The target is a corrinoid adenosyltransferase from Leptospiraceae, a member of the enzyme family that attaches an adenosyl group to vitamin B12-type cofactors. The sequence used here may be one domain of the protein.

Target sequence: MKIYTKKGDSGTTSLASGTRVSKSDPRVELYGTADELNSAIGVSISFLTKDSKLKNSLERIQNLLFELGSELAGYKKKDDSSCILEEDISELEKEIDHWQESLLPLKNFILPGGSSSSSFLHVARTLARRLERELVRYKEEGHEIFAENLRFLNRLSDHLFVAARYANFESKIPEPEWKSRAKGK

The binder is a 71-residue minibinder, and the first design is this one.

Starting design: QSREEKFEPFYDMFSVLARWALKANGGKATKKALKAYEKLVREMLENQGLDDYFDDEDIEALKEILEIQAQ

Modelled complex:
């Protein structure tokens, strides 16, 4: 007896490898978190001014996150190398250094917020950290991963933090500072 | 509470300061770069009233962040 089901209706989905898996499969969760991260970056871009210095950088990161997402979902290049290159990681570092030339070193802990773009970049930052933790757990469960994926995500959270500060700087909006209850009494 | 849990809410700020100190001091984890980082961290903690919460052992552990970024 054949049972007809539509794709997706049975709680299954297709990976980039073409394999049908449960929607609760860890690879589907990794891709889903990468998609959320990319979406948060997209929202932040939509609030940037036309002249923003962040736009090209964030759009490039969105393309890299699509590459990363397909790799997390099981896509493999013929030579078994990562889709994320060492150059992609070093470019994040160069951009951090560049944006920080316009910023003062932090004197206080800051709250995520300010401009709408900065607020959503902080959402993206937390999603990058969550994806990194999910990927570490996936590796600890015995699955193979590219080291470049973890290194990229680790550096990306720093990059998104600095980008969020720069978004406030570009917009001339003060970044909110944490007012610790430990101070003064 | 583990040291990792203690650092987690502040990690990106500790990490960005490490990058700042590293770049300002030649890009290598020299004694000079580590001292600069420690100074920035202690100043930030004092400004927030957290210098009693993060002890000297915590600050030594935070220097590992700078060393990792120098690689």
């Amino acid at each position: 007896m054949k049972i007809y089901t539509k794709k997706g209706d049975s709680g299954t989905t297709s990976l980039a490898s073409g394999t049908r898996v449960s929607k609760s499969d860890p690879r589907v969760e990794l891709y889903g978190t990468a998609d959320e991260l990319n979406s948060a970056i997209g929202v932040s871009i939509s609030f940037l001014t036309k002249d923003s210095k962040l736009k090209n950088s964030l759009e490039r990161i969105q393309n890299l996150l699509f590459e990363l997402g397909s790799e997390l979902a099981g896509y493999k290049k013929k030579d078994d190398s990562s889709c994320i290159l060492e150059e992609d990681i070093s470019e994040l570092e160069k951009e951090i250094d560049h944006w920080q030339e316009s910023l003062l070193p932090l004197k206080n802990f800051i709250l995520p917020g300010g401009s709408s773009s900065s607020s959503f970049l902080h959402v993206a930052r937390t999603l990058a950290r969550r994806l990194e933790r999910e990927l570490v757990r996936y590796k600890e469960e015995g699955h193979e991963i590219f080291a470049e994926n973890l290194r990229f995500l680790n550096r990306l959270s720093d990059h998104l933090f600095v980008a969020a500060r720069y978004a406030n700087f570009e917009s001339k909006i003060p970044e909110p500072e944490w007012k610790s209850r430990a101070k003064g009494k | 509470q583990s040291r990792e849990e203690k650092f987690e809410p502040f990690y990106d700020m500790f990490s960005v300061l490490a990058r700042w100190a590293l770049k300002a001091n030649g890009g290598k984890a020299t004694k000079k770069a580590l001292k600069a980082y420690e100074k920035l961290v202690r100043e930030m903690l004092e400004n927030q009233g957290l210098d009693d919460y993060f002890d000297d052992e915590d600050i030594e552990a935070l220097k590992e962040i700078l060393e990792i970024q120098a690689q």

All structures here are modelled, and the binding effects reported, however plausible, are predictions only.

The starting design meets the target mainly through its helices 2 and 3. Helix 2 runs over target helices. There, D12 forms salt bridges with target R125 and R129 and sits near the like-charged D158, V16 packs on F161 and V162, and R19 pairs with D97. W20, further along, rests on Q100 and P105. Helix 3 faces a target loop, where E43 pairs with K107, while M44 and Q48 pack around N108 and F109. Two loop residues of the binder, F10 and L50, pack on F109 and W178. Target F109 is thus a hub, touched from several sides, with charged and polar groups around it.

Each variant below is compared with the parent, meaning the best design so far. A variant that scores above the parent replaces it.

### Variant 1: F14→H and E43→Q

Together, F14→H and E43→Q are expected to reduce affinity, so the starting design remains the parent. In the parent, F14 on helix 2 packs on target F109, and H14 still does. The clearer change is on helix 3, where E43 has a salt bridge with target K107 and Q43 has no steady contact at all. Q is neutral, so the loss of charge pairing with K107 may contribute, but the pair of mutations cannot be separated here. A new salt bridge between binder K23 and target D97 does not make up the difference.

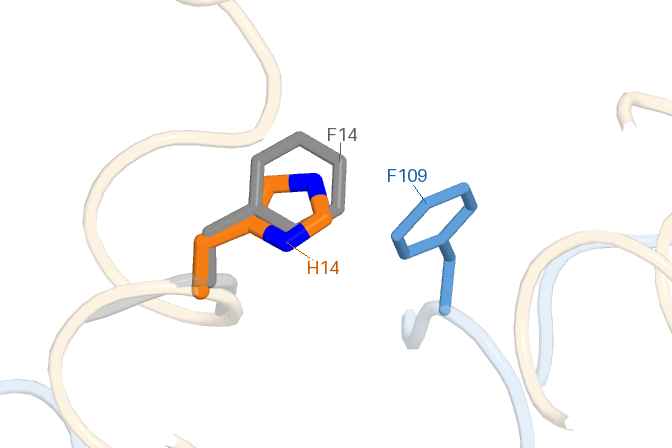
The F14→H mutation, with the old side chain in gray, the new one in orange and target residue F109 in blue. These views use one predicted model apiece and draw its polar contacts as dashes; a bond that most other predictions lack is treated as absent in the text.

### Variant 2: L45→A and Q48→D

L45→A combined with Q48→D is expected to hurt badly, and the parent is kept. Both residues are on helix 3. L45 packs on target F109, while Q48 packs on N108 and F109, hydrogen-bonds to N108, and uses its backbone to hydrogen-bond to S180. With both mutations, the model finds no placement it can trust, so there are no new contacts to compare. D is shorter than Q and negatively charged, which probably suits this partly aromatic site poorly, though L45→A may also contribute.

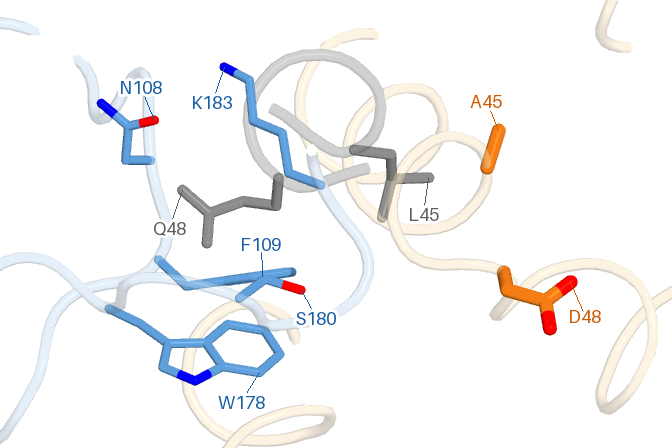
The Q48→D and L45→A mutations laid onto the parent's pose, with target residues N108, F109, W178, S180 and K183.

### Variant 3: M13→S

M13→S is expected to enhance affinity, and the variant becomes the new parent. M13, on helix 2, packs on target L106, F109, I110 and F161. The much smaller S13 keeps only the packing on F109. Elsewhere, the backbone of binder E8 gains a hydrogen bond to target R129. On paper the mutation gives up more contact than it gains, so the contacts do not explain the improvement.

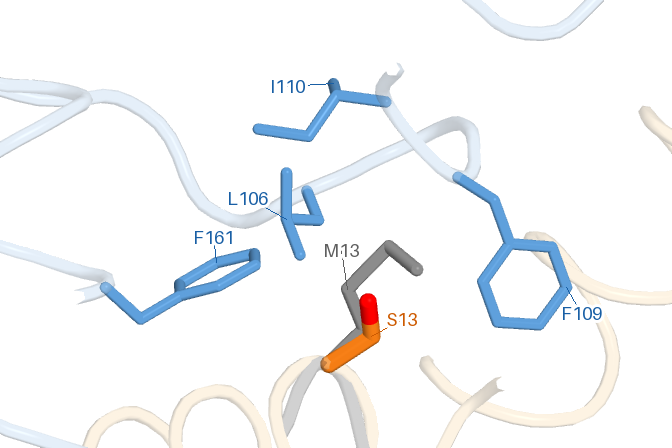
The M13→S mutation, with target residues L106, F109, I110 and F161.

### Variant 4: L17→N and M44→I

The double mutation L17→N and M44→I scores above the parent and is carried forward. L17, on helix 2, makes only marginal contact with target P105 and L106. N17 packs on L106 and its side chain hydrogen-bonds to that residue's backbone. On helix 3, M44 packs on K107, N108 and F109, and I44 keeps those contacts while adding L106. Some contacts elsewhere are lost, including the hydrogen bond from D12 to target S157. A polar side chain that can satisfy exposed backbone is a plausible source of the gain at 17, but how the benefit divides between the two mutations is unknown.

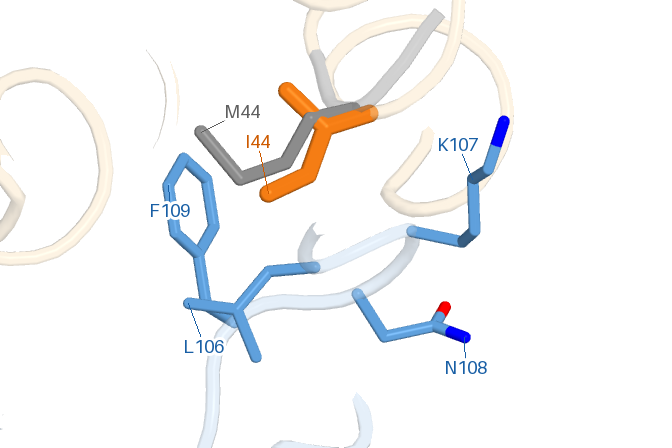
The M44→I mutation, with target residues L106, K107, N108 and F109.

### Variant 5: S13→D

S13→D is predicted to be strongly harmful, and the parent stands. S13 packs on target F109. With D13, the binder no longer has a confidently predicted position, so its contacts cannot be read. S and D are both small and polar, which points to the added negative charge, probably costly to bury against an aromatic ring.

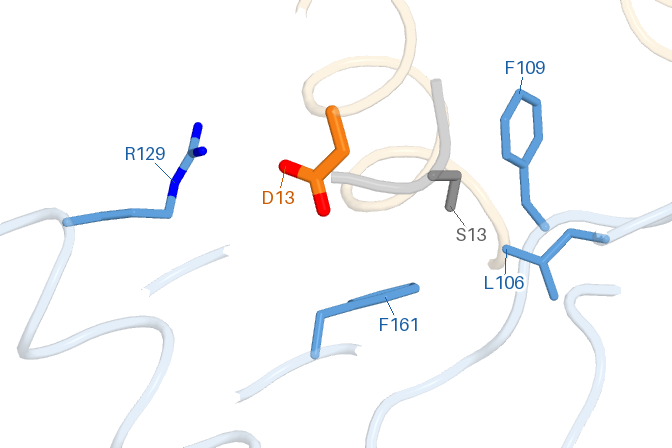
The S13→D mutation laid onto the parent's pose, with target residues L106, F109, R129 and F161.

### Variant 6: S13→D and D51→E

S13→D with D51→E also scores far below the parent, which is unchanged. D51 lies in a binder loop and has no steady contact with the target, while S13 packs on F109. Again the modelled complex is too uncertain to give contacts for either new residue. Since S13→D alone is just as damaging in this parent, it is enough to account for the result. D51→E, which keeps the charge, offers no visible rescue.

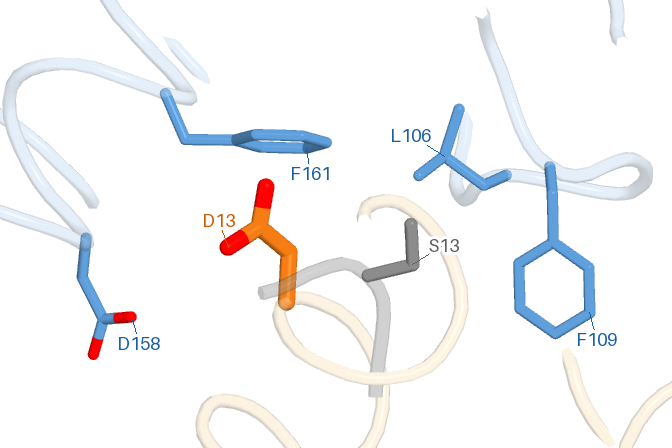
The S13→D mutation laid onto the parent's pose, with target residues L106, F109, D158 and F161.

### Variant 7: Q48→N

Q48→N is expected to reduce affinity sharply, and the variant is not adopted. In this parent, Q48 packs on target N108, F109 and W178, and its backbone hydrogen-bonds to S180. N48 leaves the model without a reliable pose. N carries the same amide group as Q on a shorter side chain, so reach is the likely problem.

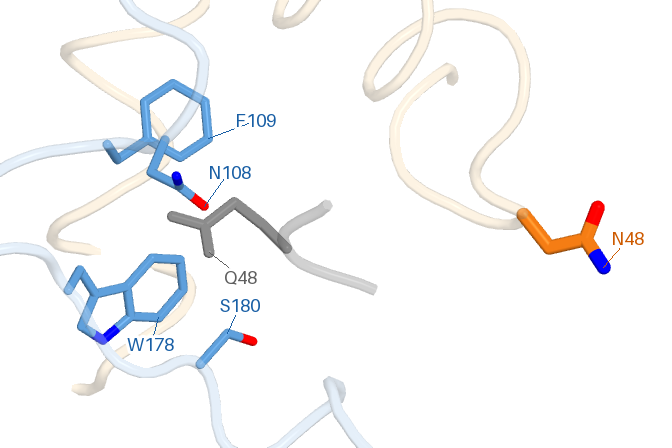
The Q48→N mutation laid onto the parent's pose, with target residues N108, F109, W178 and S180.

### Variant 8: E43→V and I44→F

E43→V plus I44→F is expected to be severely damaging, so the parent remains. E43 both packs on target K107 and forms a salt bridge with it, and neighboring I44 packs on L106, K107, N108 and F109. No dependable pose emerges for the variant. V cannot pair with the positive charge of K107, which is one likely cost. The larger F44 may add another, and this variant cannot tell them apart.

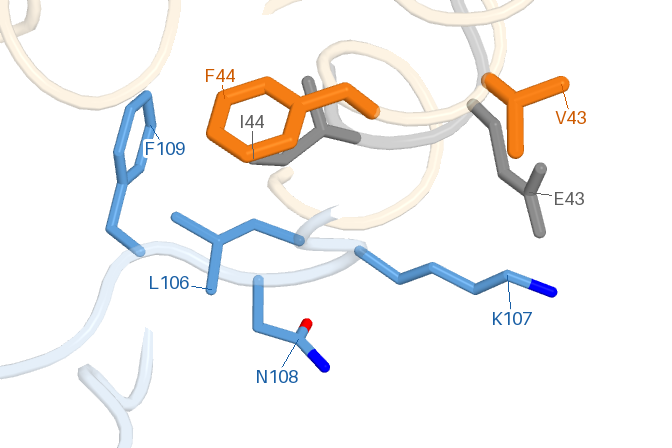
The I44→F and E43→V mutations, with target residues L106, K107, N108 and F109.

### Variant 9: F10→L

F10→L scores far below the parent, and the design is left as it was. F10 sits in a loop just before helix 2 and packs on target F109 and W178. Once it is L, the prediction of how the binder docks loses its confidence. L is still hydrophobic, so greasiness alone seems insufficient, and an aromatic ring is probably what suits these two aromatic neighbors.

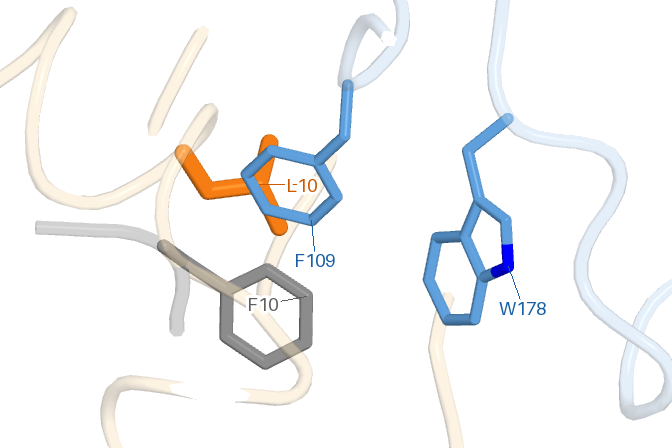
The F10→L mutation laid onto the parent's pose, with target residues F109 and W178.

### Variant 10: Q48→M

Q48→M is predicted to be very harmful, and the parent does not change. Here the pose can be read, and M48 keeps every contact listed for Q48: packing on target N108, F109 and W178, and the backbone hydrogen bond to S180. The losses are on helix 2, where D12 no longer packs on R129, and V16 loses its packing on D158 and its backbone hydrogen bond to Q100. The contacts at position 48 do not explain the size of the drop. M is about as long as Q but lacks its amide, so polarity may matter here as well as length.

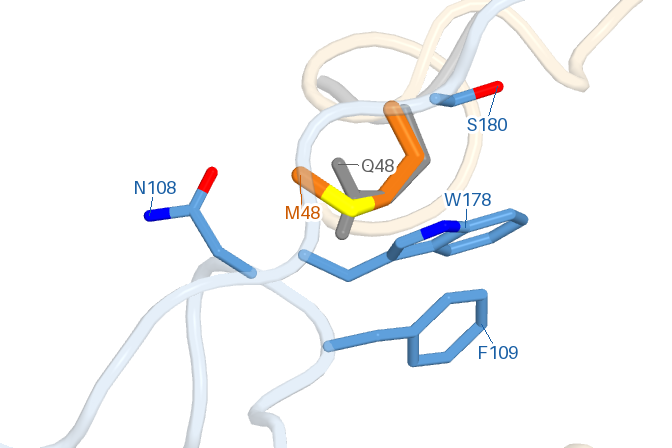
The Q48→M mutation, with target residues N108, F109, W178 and S180.

### Variant 11: L45→A

L45→A is predicted to be harmless, with no real change in affinity, and the parent is retained. In this parent, L45 only grazes target F109, and A45 has no steady contact with the target. Binder L40 gains packing on K107. Trimming a side chain that contributes little would be expected to cost little. This also makes Q48→D the likelier culprit in variant 2, although L45 packed more firmly on F109 in that earlier parent.

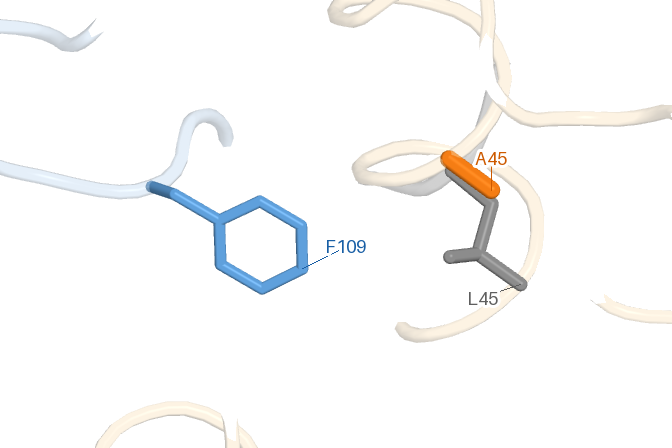
The L45→A mutation, with target residue F109.

### Variant 12: E43→D

E43→D is expected to hurt greatly, and the parent holds its place. E43 packs on target K107 and forms a salt bridge with it. D43 has the same charge, yet the model cannot place the variant with confidence. The side chain is shorter, so a negative charge is probably not enough unless it can also reach K107.

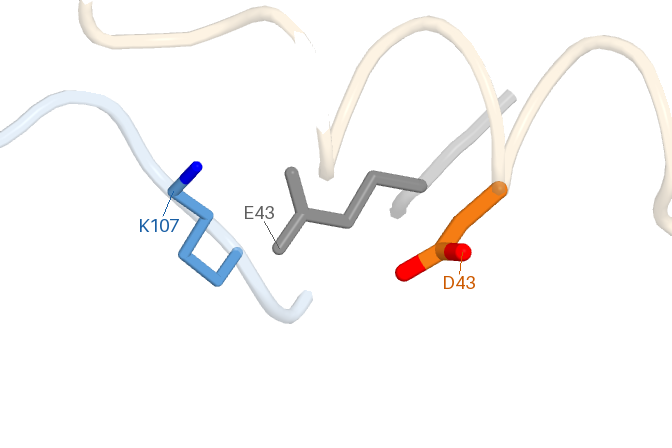
The E43→D mutation laid onto the parent's pose, with target residue K107.

### Variant 13: D12→N

D12→N is expected to enhance affinity by a large margin, and this variant becomes the parent. D12, on helix 2, has salt bridges with target R125 and R129 but also lies close to the negative D158. N12 gives up the salt bridges and hydrogen-bonds to R125, S157 and D158, still packing on R125 and F161. Nearby, Y11 gains a hydrogen bond to N154, and R19 packs on I96 and D97. The likely reason is that a neutral amide removes the repulsion from D158 while still serving its polar neighbors.

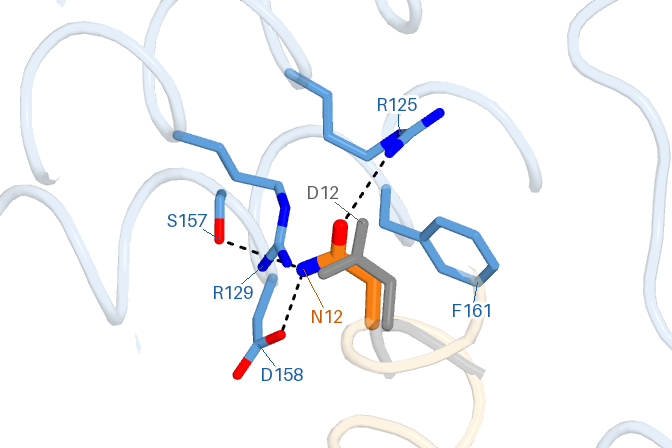
The D12→N mutation, with target residues R125, R129, S157, D158 and F161.

### Variant 14: W20→Y

W20→Y leaves predicted affinity about where it was, so the parent is kept. W20 packs on target Q100 and P105. Y20 keeps both contacts, adds packing on L104, and hydrogen-bonds to the backbone of L103 and L104. Other contacts disappear, among them the E8 backbone hydrogen bond to R129 and the packing of L40 on P105. Gains and losses may roughly cancel, since Y is still aromatic and adds a hydroxyl group.

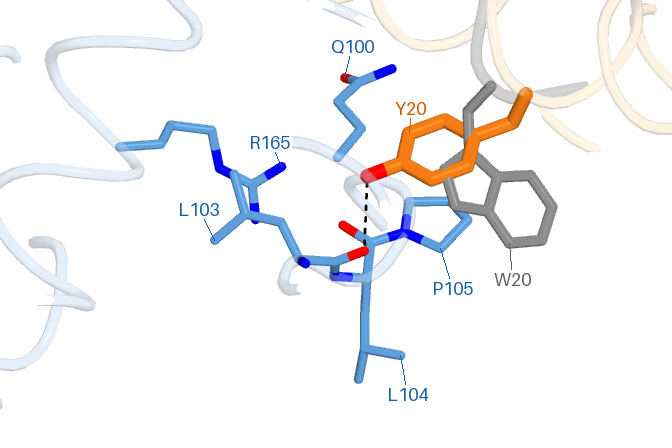
The W20→Y mutation, with target residues Q100, L103, L104, P105 and R165.

### Variant 15: Q48→N

In the new parent, Q48→N is again expected to reduce affinity severely, and it is set aside. Here the Q48 side chain also hydrogen-bonds to the backbone of target W178, alongside its packing on N108, F109 and W178. N48 once more yields no trustworthy pose. The shorter side chain remains the simplest explanation, and the improvement at position 12 does not offset it.

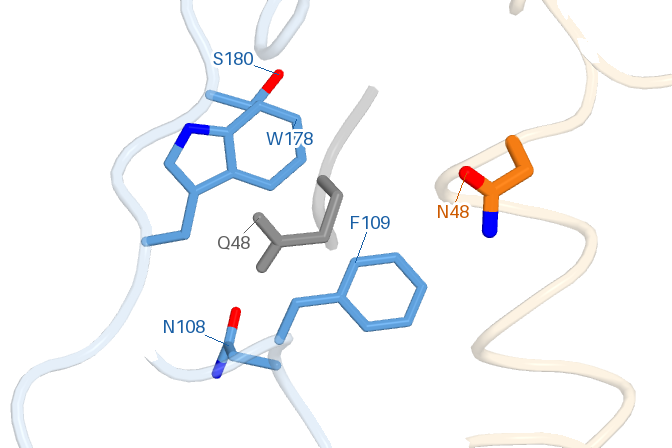
The Q48→N mutation laid onto the parent's pose, with target residues N108, F109, W178 and S180.

### Variant 16: W20→Y and Q48→N

W20→Y combined with Q48→N scores far below the parent, which stays in place. The parent's W20 packs on target Q100 and P105, and Q48 holds N108, F109 and W178. The complex is not confidently modelled, so neither new residue has readable contacts. In this same parent W20→Y alone is neutral and Q48→N alone is very harmful, so the loss most likely comes from position 48.

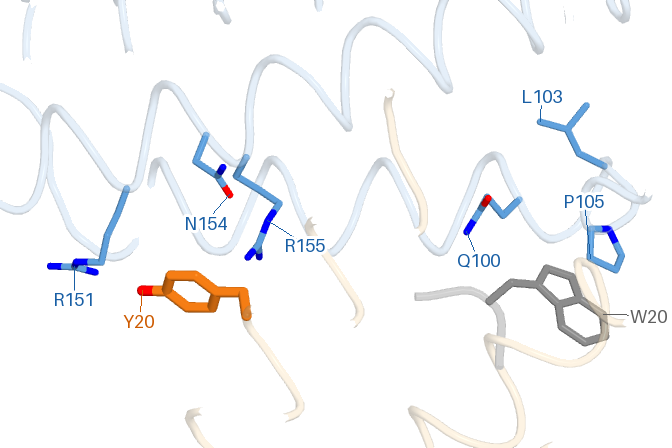
The W20→Y mutation laid onto the parent's pose, with target residues Q100, L103, P105, R151, N154 and R155.

### Variant 17: F10→Y and W20→Y

F10→Y together with W20→Y is predicted to be highly harmful, and the parent is not replaced. F10 packs on target F109 and W178, and W20 on Q100 and P105. The variant has no pose firm enough to interpret. As W20→Y alone is neutral here, suspicion falls on F10→Y or on the combination. Y keeps the ring but adds a polar hydroxyl, which may not suit this aromatic contact.

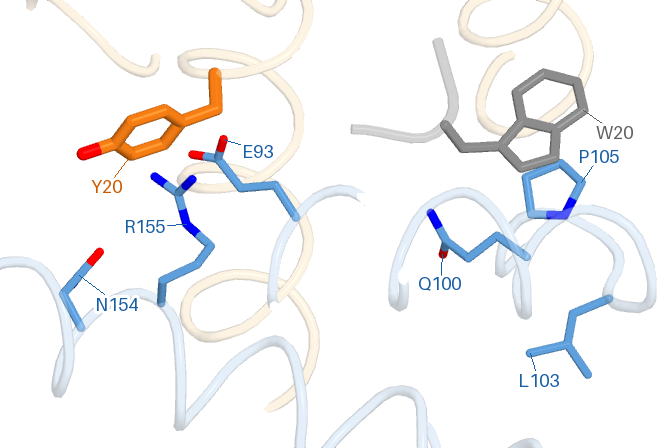
The W20→Y mutation laid onto the parent's pose, with target residues E93, Q100, L103, P105, N154 and R155.

### The best design

The best design is the parent from variant 13. It carries M13→S, L17→N, M44→I and D12→N, and its predicted affinity is far above that of the starting design.

Final design: QSREEKFEPFYNSFSVNARWALKANGGKATKKALKAYEKLVREILENQGLDDYFDDEDIEALKEILEIQAQ

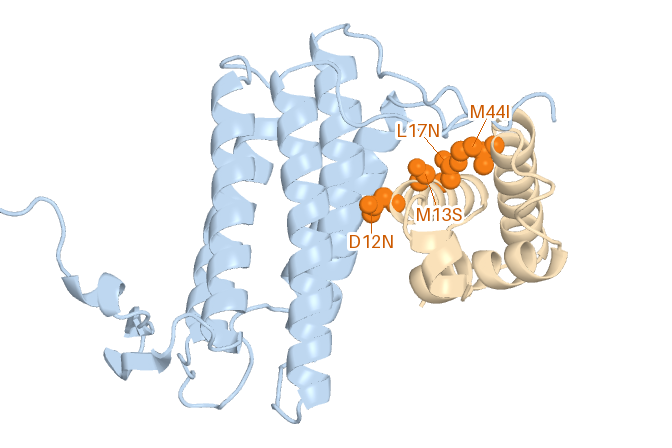
The whole final complex, with the target in pale blue, the binder in pale orange, and the side chains that differ from the start shown as orange spheres.

### What this target wants from a binder

The predictions favor a binder built around target F109, with polar groups matched closely to its surroundings. At position 10, facing F109 and W178, they favor F: L is much worse, and Y fails in combination with an otherwise neutral mutation. At position 48, they favor Q, which is both long and polar. N is too short, M lacks the amide, and D also fails, though only tested alongside L45→A.

Opposite K107, position 43 favors E. D alone is much worse, while Q and V appear only in losing pairs. Next to it, I44 is part of a winning pair and F44 of a losing one, so the preference for I is tentative. The same doubt applies to N17, which came in with I44.

On helix 2, position 13 accepts a small neutral S but not a negative D. Position 12, between target arginines and D158, favors neutral N over charged D. Position 20 takes either W or Y, and position 45 tolerates trimming to A.

What to avoid, then, is negative charge against F109 or beside D158, and shortened side chains where E43 and Q48 must reach. A contact list alone can also mislead: M13→S improves the prediction while losing contacts, and Q48→M worsens it while keeping its own.